Designing a minibinder against DnaJ homolog subfamily B member 9

The chemical problem at this site is that greasy and charged groups sit side by side. The target, DnaJ homolog subfamily B member 9 from Strongyloidea, presents a mostly helical surface where phenylalanine, methionine, tyrosine and tryptophan mingle with arginine and aspartate. A binder has to cover nonpolar surface without stripping water from charges that it cannot pair.

Target sequence, possibly a single domain of the protein: MSRLQNAKTFELPHTADGLCVDYYRILGVDPYATQEAIRAAYHARARLWHPDKNGGSEQSQQKFIQLQRAYVVLSDPNKRAIYDRFGAMGLDVAERCDEEQRQCMADFARSSKWAVGF

Starting minibinder, 91 residues: MREYLREGIREFDEAIEFVKKLVKKDPGSLLKRNFLARLKEAREAIKLLLEAIGRPEKIEKARRAVEKLRPYMPTFANKLEKVLRAIEAMN

Backbone model:
Amino acid sequence: MSRLQNAKTFELPHTADGLCVDYYRILGVDPYATQEAIRAAYHARARLWHPDKNGGSEQSQQKFIQLQRAYVVLSDPNKRAIYDRFGAMGLDVAERCDEEQRQCMADFARSSKWAVGF
Amino acid sequence: MREYLREGIREFDEAIEFVKKLVKKDPGSLLKRNFLARLKEAREAIKLLLEAIGRPEKIEKARRAVEKLRPYMPTFANKLEKVLRAIEAMN
């Protein structure tokens, strides 16, 4: 099952150690990229690193997982807003909040005009 | 530049107040308390950048504050580094 089918649950693929990850760099798009550019970049890179085309190597599987993590965050307006305002740490905090708190956090993050698109 | 940085301080003050409420509702959460601490450090870095405008002797302190953020907020630290370099060029 695609992790995109679980977008309504606030789970992040495999960012458990608290280290920050630059999702825009992983997809190769700038922080101001449109959702269309994000989708196009994801599909292009996912096609390149898809396990079916690379014999299932560990390197291709890890690259593919990283792409999925980036896309799960950046394609979801709420997760993207939290990430842009608060970084990976903010996403970690949101994961340990209830749904109402997560929505409030996303609404707050979306209302910010300073540093949007970091 | 000054107005940009002042706006950043105001927005981080708002974020800090929001997260304080999250901590108050879950006071045992080390994760939330650490996040609050990082937001305060980010605000301090913005303040030091503002203070360094026209003050070359204050650049190094601002630089150290920006670098303290990098392990936890690398994207934000990169953006603040660009602001620091612009301030250096203006000084």

At the start, binder helix 1 runs from target Trp114 past Phe108 to Gln101, helix 2 lies over target Phe86, Met89 and Val93, and helix 4 reaches target Cys20, Trp114 and Phe118. All structures and binding changes here are computed predictions, and none is measured. Each trial modifies the best design so far, called the current lead.

1. The T75V variant is predicted to be a stronger binder than the starting design. Binder Thr75, in helix 4, rests against target Phe118, whereas the valine sits against target Tyr24, Tyr83 and Asp84. The substitution trades a hydroxyl for a methyl at nearly constant size, which probably suits the two aromatic rings. Elsewhere, binder Asn34 gains contact with target Met89, and binder Glu11 loses a backbone hydrogen bond with target Arg85. T75V is carried forward.

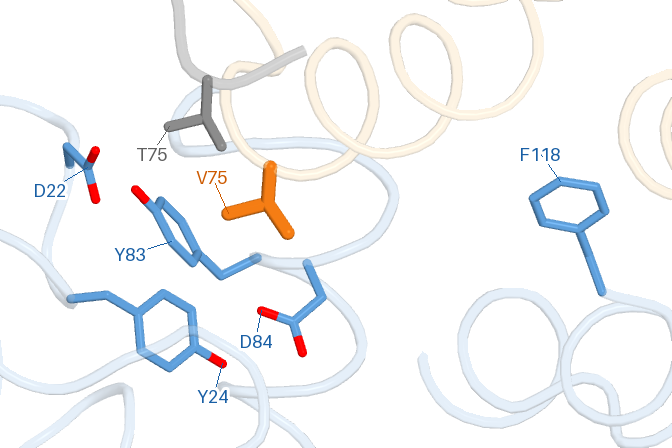
T75V, with the old side chain in gray, the new one in orange, and target residues including Tyr24, Tyr83, Asp84 and Phe118 in blue. These views use one predicted model apiece and draw its polar contacts as dashes; some don't hold up in repeat predictions, and the text doesn't count them.

2. For Y4L, A15I, F35H and V83S, the computed call is much worse. Binder Phe35, in helix 2, lies among target Phe86, Met89, Gly90, Val93 and Met105, and the more polar histidine keeps only Met89 and Val93. Binder Leu4 merely grazes target Trp114, and positions 4 and 83 both let go of target Phe118, although Ile15 adds target Met105. Lost hydrophobic contact is a plausible cause, but the blame cannot be divided. The current lead stays.

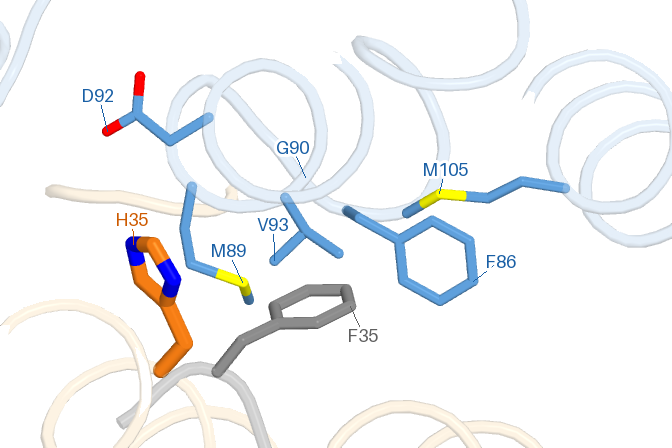
F35H beside target Phe86, Met89, Val93 and Met105.

3. The modeling suggests that L22V, N34H and F35W together greatly loosen binding. In the current lead, binder Leu22 meets target Cys97 and Gln101, Asn34 meets target Met89, and Phe35 fills the adjoining nonpolar patch. The variant cannot be placed reliably on the target, so there are no new contacts to interpret. Tryptophan may be too bulky here, but that is a guess. None of the three is kept.

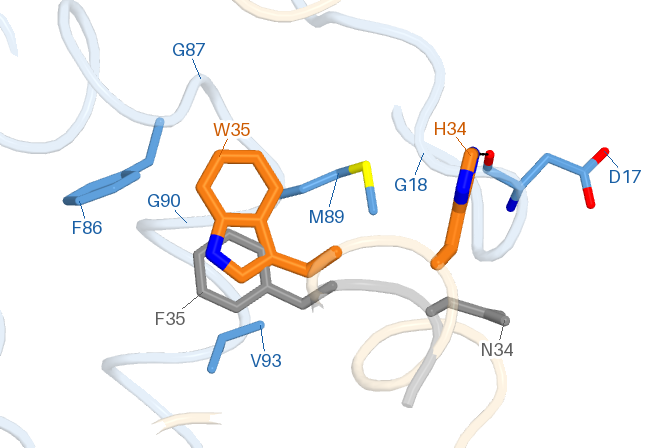
F35W and N34H with target Phe86, Met89, Gly90 and Val93.

4. F35I: a much worse binder, by prediction. Isoleucine retains target Phe86 and Met89 but loses Gly90, Val93 and Met105. The binder also shifts, and its Ala15 leaves target Phe86. Because this substitution comes alone, it shows that hydrophobicity is not sufficient at position 35. A short, branched side chain apparently cannot span the patch as a flat ring does. Phe35 stays.

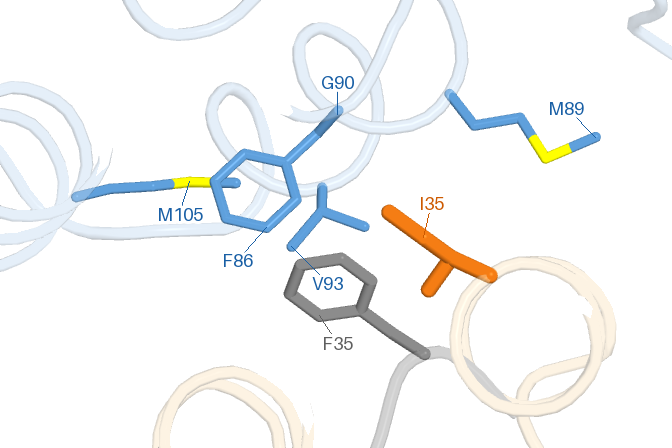
F35I among target Phe86, Met89, Gly90, Val93 and Met105.

5. There is reason to expect that E11Y, E14I and F76D make binding weaker. In binder helix 1, Tyr11 gains contact with target Phe108 but gives up the glutamate's salt bridge to Arg85 and hydrogen bond to Ser111, while Ile14 loses target Phe108. In helix 4, Asp76 forms its own salt bridge with target Arg85 but lacks the backbone hydrogen bond from Phe76 to target Asp84. The new interactions seem not to repay the losses, and the set is dropped.

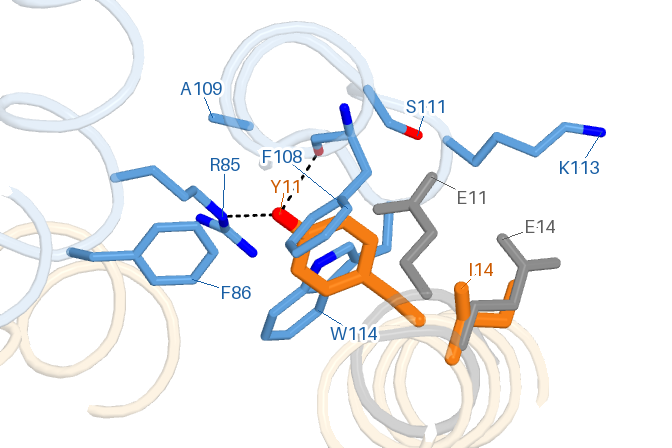
E11Y and E14I near target Arg85, Phe108, Ser111 and Trp114.

6. With A15W, F35M, R38N and K79Q applied, predicted binding is sharply reduced. Binder Met35 reaches most of the phenylalanine's partners but misses target Met89, which the shortened residue 38 now only brushes. Binder Trp15 adds target Arg85 and Ala109, and Gln79 finds target Ala115, yet binder Phe12 loses target Arg85 and Phe86. The tryptophan may crowd out its neighbor while the hold on Met89 loosens. The current lead is unchanged.

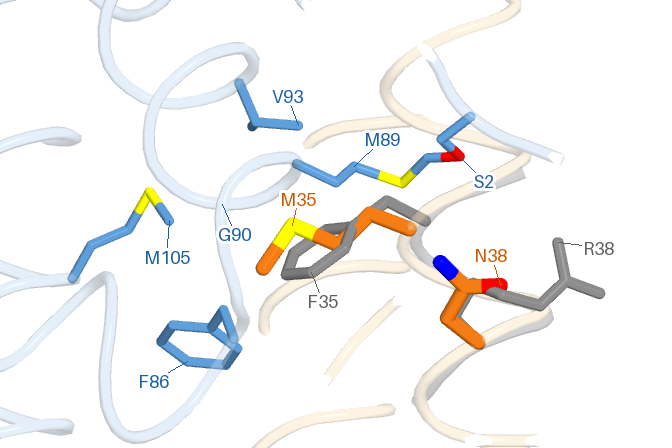
F35M and R38N with target Phe86, Met89, Val93 and Met105.

7. The variant carrying M1V, F18M and N34I is modeled as a weaker binder than the current lead. Binder Phe18, in helix 1, covers target Gln101, Cys104, Met105 and Phe108, and methionine keeps all but Gln101. Binder Ile34 still meets target Met89, though Arg38 no longer does, and the terminal Val1 only skims target Phe118. Replacing a rigid ring with a flexible chain could be the cost, but it is not tested alone. All three are discarded.

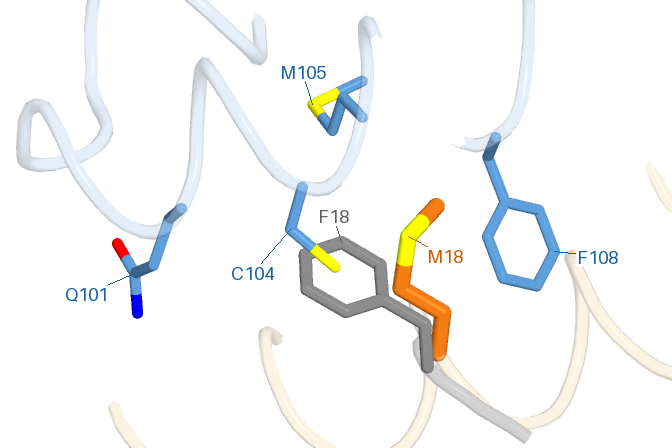
F18M facing target Gln101, Cys104, Met105 and Phe108.

8. For L31Q, the predicted call is worse. Binder Leu31, in helix 2, lies against target Asp92, Val93 and Arg96, while glutamine holds only Arg96. Binder Glu14 also loses target Phe108. The nearby charges make this spot look polar, but leucine probably uses the valine and the carbon portions of the charged side chains, which an amide covers less well. Leu31 is retained.

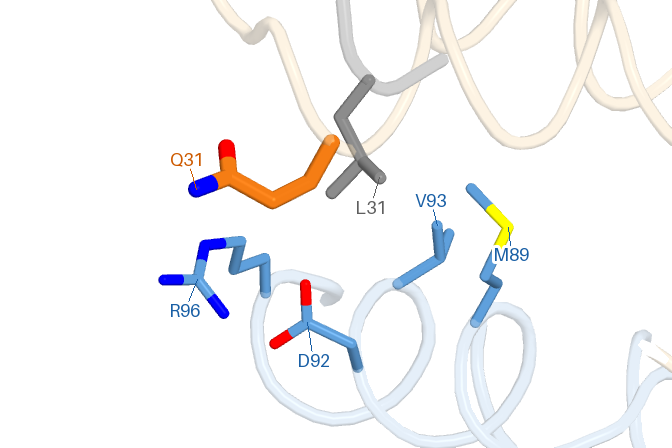
L31Q beside target Asp92, Val93 and Arg96.

9. The calculation suggests that E11M, F12I and F35K loosen binding severely. No trustworthy bound arrangement emerges, so only the old contacts can guide us. The substitutions remove binder Glu11's charge pairing with target Arg85, take the Phe12 ring away from target Arg85 and Phe86, and put a charge where Phe35 occupies a nonpolar patch. Burying lysine there would probably be expensive. The variant is set aside.

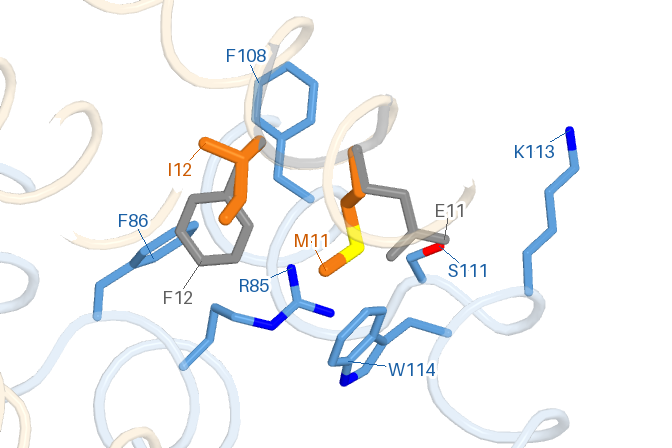
E11M and F12I, with the variant laid onto the earlier design's pose, near target Arg85, Phe86, Ser111 and Trp114.

10. E7L: essentially no change in predicted binding. Binder Glu7, in helix 1, touches target Lys113, and leucine finds no lasting partner. That contact appears to be worth little, and a hydrophobic side chain is unlikely to help when it covers nothing. The current lead keeps Glu7.

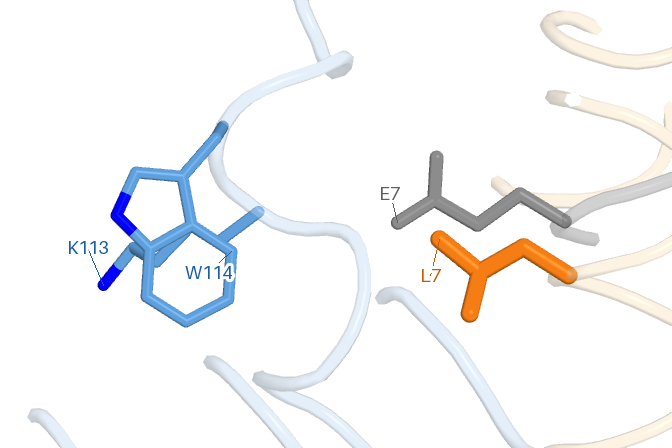
E7L near target Lys113 and Trp114.

11. G8Y, E14V, F18H and N34I can be expected to make binding far weaker. Binder Tyr8 reaches target Arg85 and Trp114, where glycine offers almost nothing. Further along helix 1, however, Val14 loses target Phe108, and His18 keeps only a faint contact with target Cys104 out of the phenylalanine's broad footprint. Binder Ile34 stays on target Met89 while Arg38 again leaves it. As in trial 7, changes at 18 and 34 come together, so a preference for Phe18 remains an inference. Nothing is carried forward.

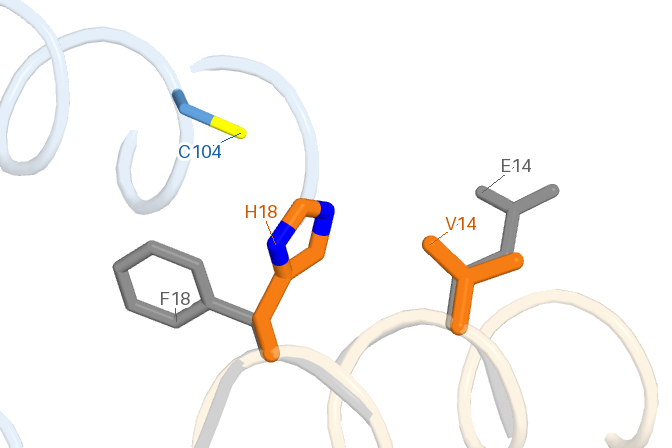
F18H and E14V, with the old binder laid onto the new pose, beside target Cys104.

12. With F12W, A15V and L30E applied, modeled binding is enhanced. The partners stay the same: binder residue 12 lies on target Arg85 and Phe86, residue 15 lies on target Phe86 and Phe108, and residue 30, in helix 2, has no stable contact. Binder Glu7 gains a salt bridge with target Lys113. The larger tryptophan and valine may fill the space around Phe86 more completely, though the contacts do not establish which substitution matters. All three enter the current lead.

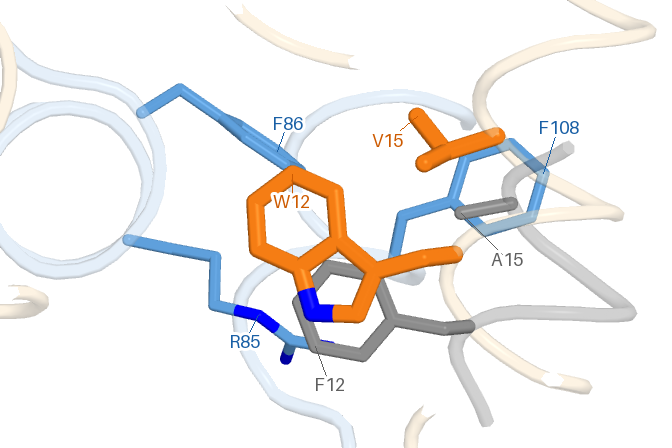
F12W and A15V against target Arg85, Phe86 and Phe108.

13. The K32F, I46T, L48N and P74L variant is predicted to bind more strongly than the current lead. Binder Lys32, in helix 2, touches target Val93, and phenylalanine extends that contact to Arg96. This replaces a positive charge near an arginine with a ring that can lie against it, a plausible gain. Binder Leu74 meets target Asp22 in place of Cys20, Thr46 keeps target Trp114, and residue 48 remains off the interface. Binder Leu22 loses target Gln101. The credit belongs to the group, and all four are kept.

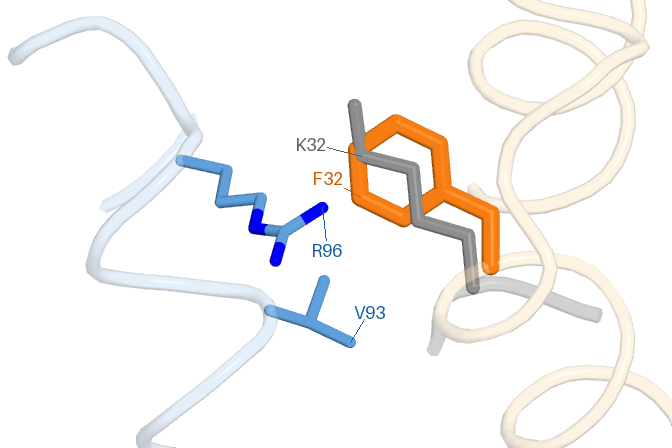
K32F next to target Val93 and Arg96.

14. For Y4F, F76Y and K82R, the computed call is no real difference. Binder Phe4 keeps target Trp114 and Phe118 and adds Lys113. Binder Tyr76 preserves the backbone hydrogen bond to target Asp84 and the contact with Arg85, adding Trp114, while Arg82 hydrogen-bonds to target Tyr32 just as lysine does. These conservative substitutions seem to do the same jobs as the originals, and they are not adopted.

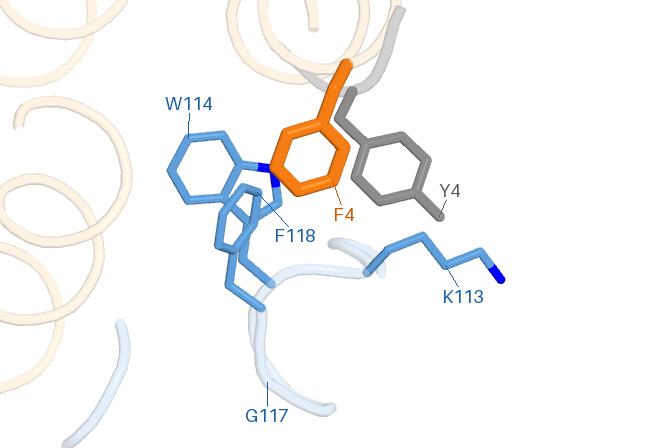
Y4F with target Lys113, Trp114, Gly117 and Phe118.

15. The modeled complex suggests that V83I leaves binding about where it is. Binder Val83, in helix 4, has no persistent target contact in the current lead, and the longer isoleucine reaches target Phe118. That is the last residue of the chain shown and may be too exposed for a small added contact to count. Val83 stays.

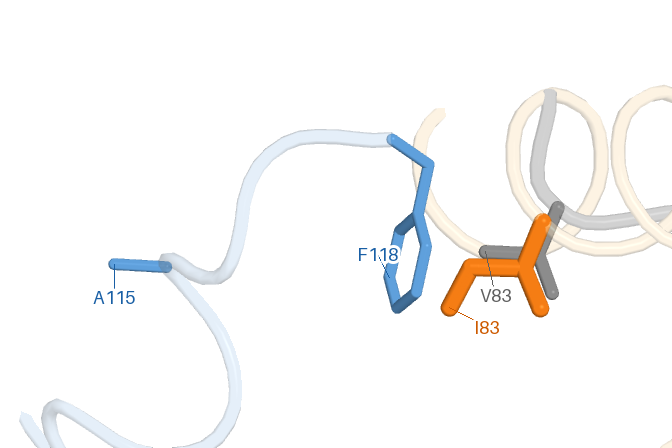
V83I near target Ala115 and Phe118.

16. E11D, V15A, L31D and L74M: a worse binder in the prediction. Binder Asp31 makes a salt bridge to target Arg96 but gives up the leucine's contacts with Asp92 and Val93, and Ala15 loses target Phe108. Binder residue 11 switches its hydrogen bond from target Trp114, its partner in the current lead, to Ser111, while Met74 stays on target Asp22. The result echoes L31Q and suggests that nonpolar coverage matters more here than charge pairing, although the other substitutions may contribute. The set is rejected.

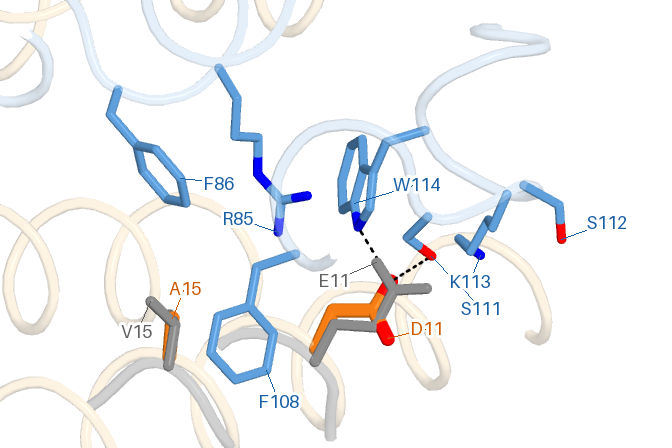
E11D and V15A with target Phe86, Phe108, Ser111 and Trp114.

17. There is reason to expect that E7D makes binding neither stronger nor weaker. In this comparison binder Glu7 has no consistent partner, so its earlier salt bridge looks fragile, whereas aspartate does pair with target Lys113. An exposed ion pair often gains little over leaving both charges in water, which would also fit the indifference to E7L. The current lead stands.

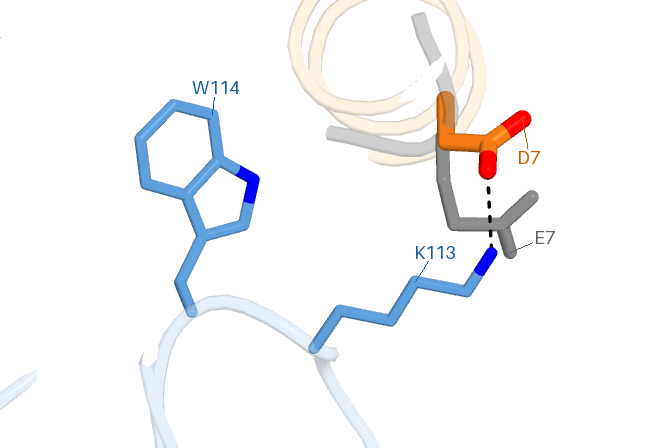
E7D beside target Lys113 and Trp114.

18. With Y4I, V75L and K82M applied, binding is predicted to be roughly maintained. Binder Ile4 still contacts target Trp114 and Phe118, and Leu75 adds target Pro31 to the valine's partners. Binder Met82 exchanges a hydrogen bond to target Tyr32 for contact with Phe118, and the backbone hydrogen bond between binder Phe76 and target Asp84 disappears. Gains and losses may cancel, or each may be small. The substitutions are not kept.

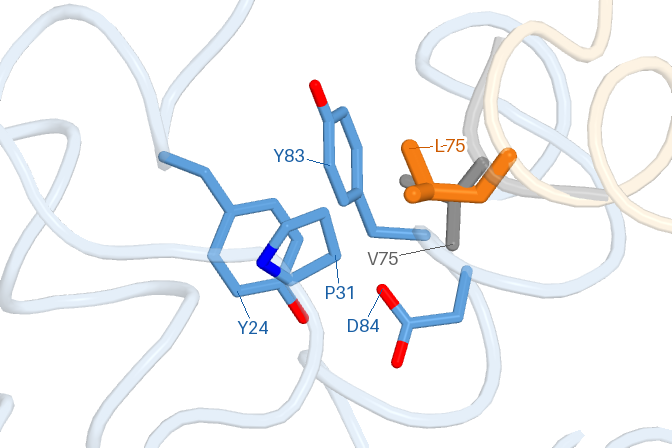
V75L among target Tyr24, Pro31, Tyr83 and Asp84.

The best design overall is the one from trial 13, which carries F12W, A15V, L30E, K32F, I46T, L48N, P74L and T75V. It is predicted to bind far better than the start, and its interface is modeled with confidence.

Final sequence: MREYLREGIREWDEVIEFVKKLVKKDPGSELFRNFLARLKEAREATKNLLEAIGRPEKIEKARRAVEKLRPYMLVFANKLEKVLRAIEAMN

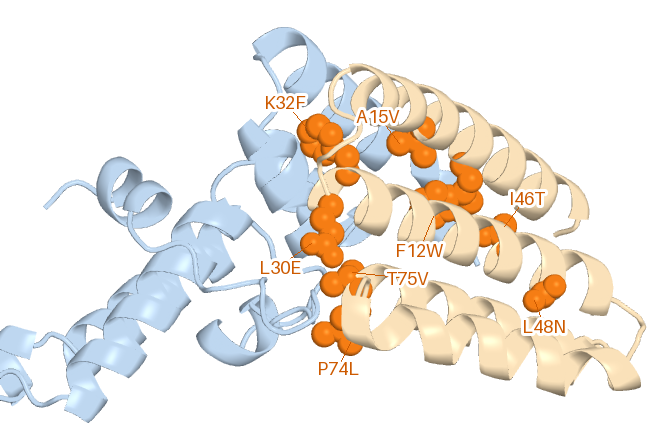
The whole final complex, with the target in pale blue, the binder in pale orange, and side chains that differ from the start as orange spheres.

What the predictions favor most clearly is phenylalanine at binder position 35, spanning target Phe86, Met89, Gly90, Val93 and Met105. Every variant that replaces it fares much worse, although only isoleucine is tested alone. Beside it, they favor leucine at 31 against target Val93 and Arg96. In helix 4, they favor an aliphatic residue at 75 against target Tyr24 and Tyr83, where valine beats threonine and leucine appears tolerated.

On the less direct evidence of grouped substitutions, the predictions also favor binder Trp12 and Val15 around target Phe86, Phe18 over target Cys104 and Met105, Phe32 against target Arg96, and a hydrogen-bonding glutamate at 11. Binder positions 7 and 82 are more forgiving, position 83 accepts valine or isoleucine, and position 4 accepts tyrosine, phenylalanine or isoleucine.

The changes to avoid are polar or charged side chains at binder positions 18, 31 and 35, and any reshaping of the ring at 35. In these models a new salt bridge does not rescue a variant that gives up well-fitted nonpolar contact, and an extra contact at the rim brings little on its own.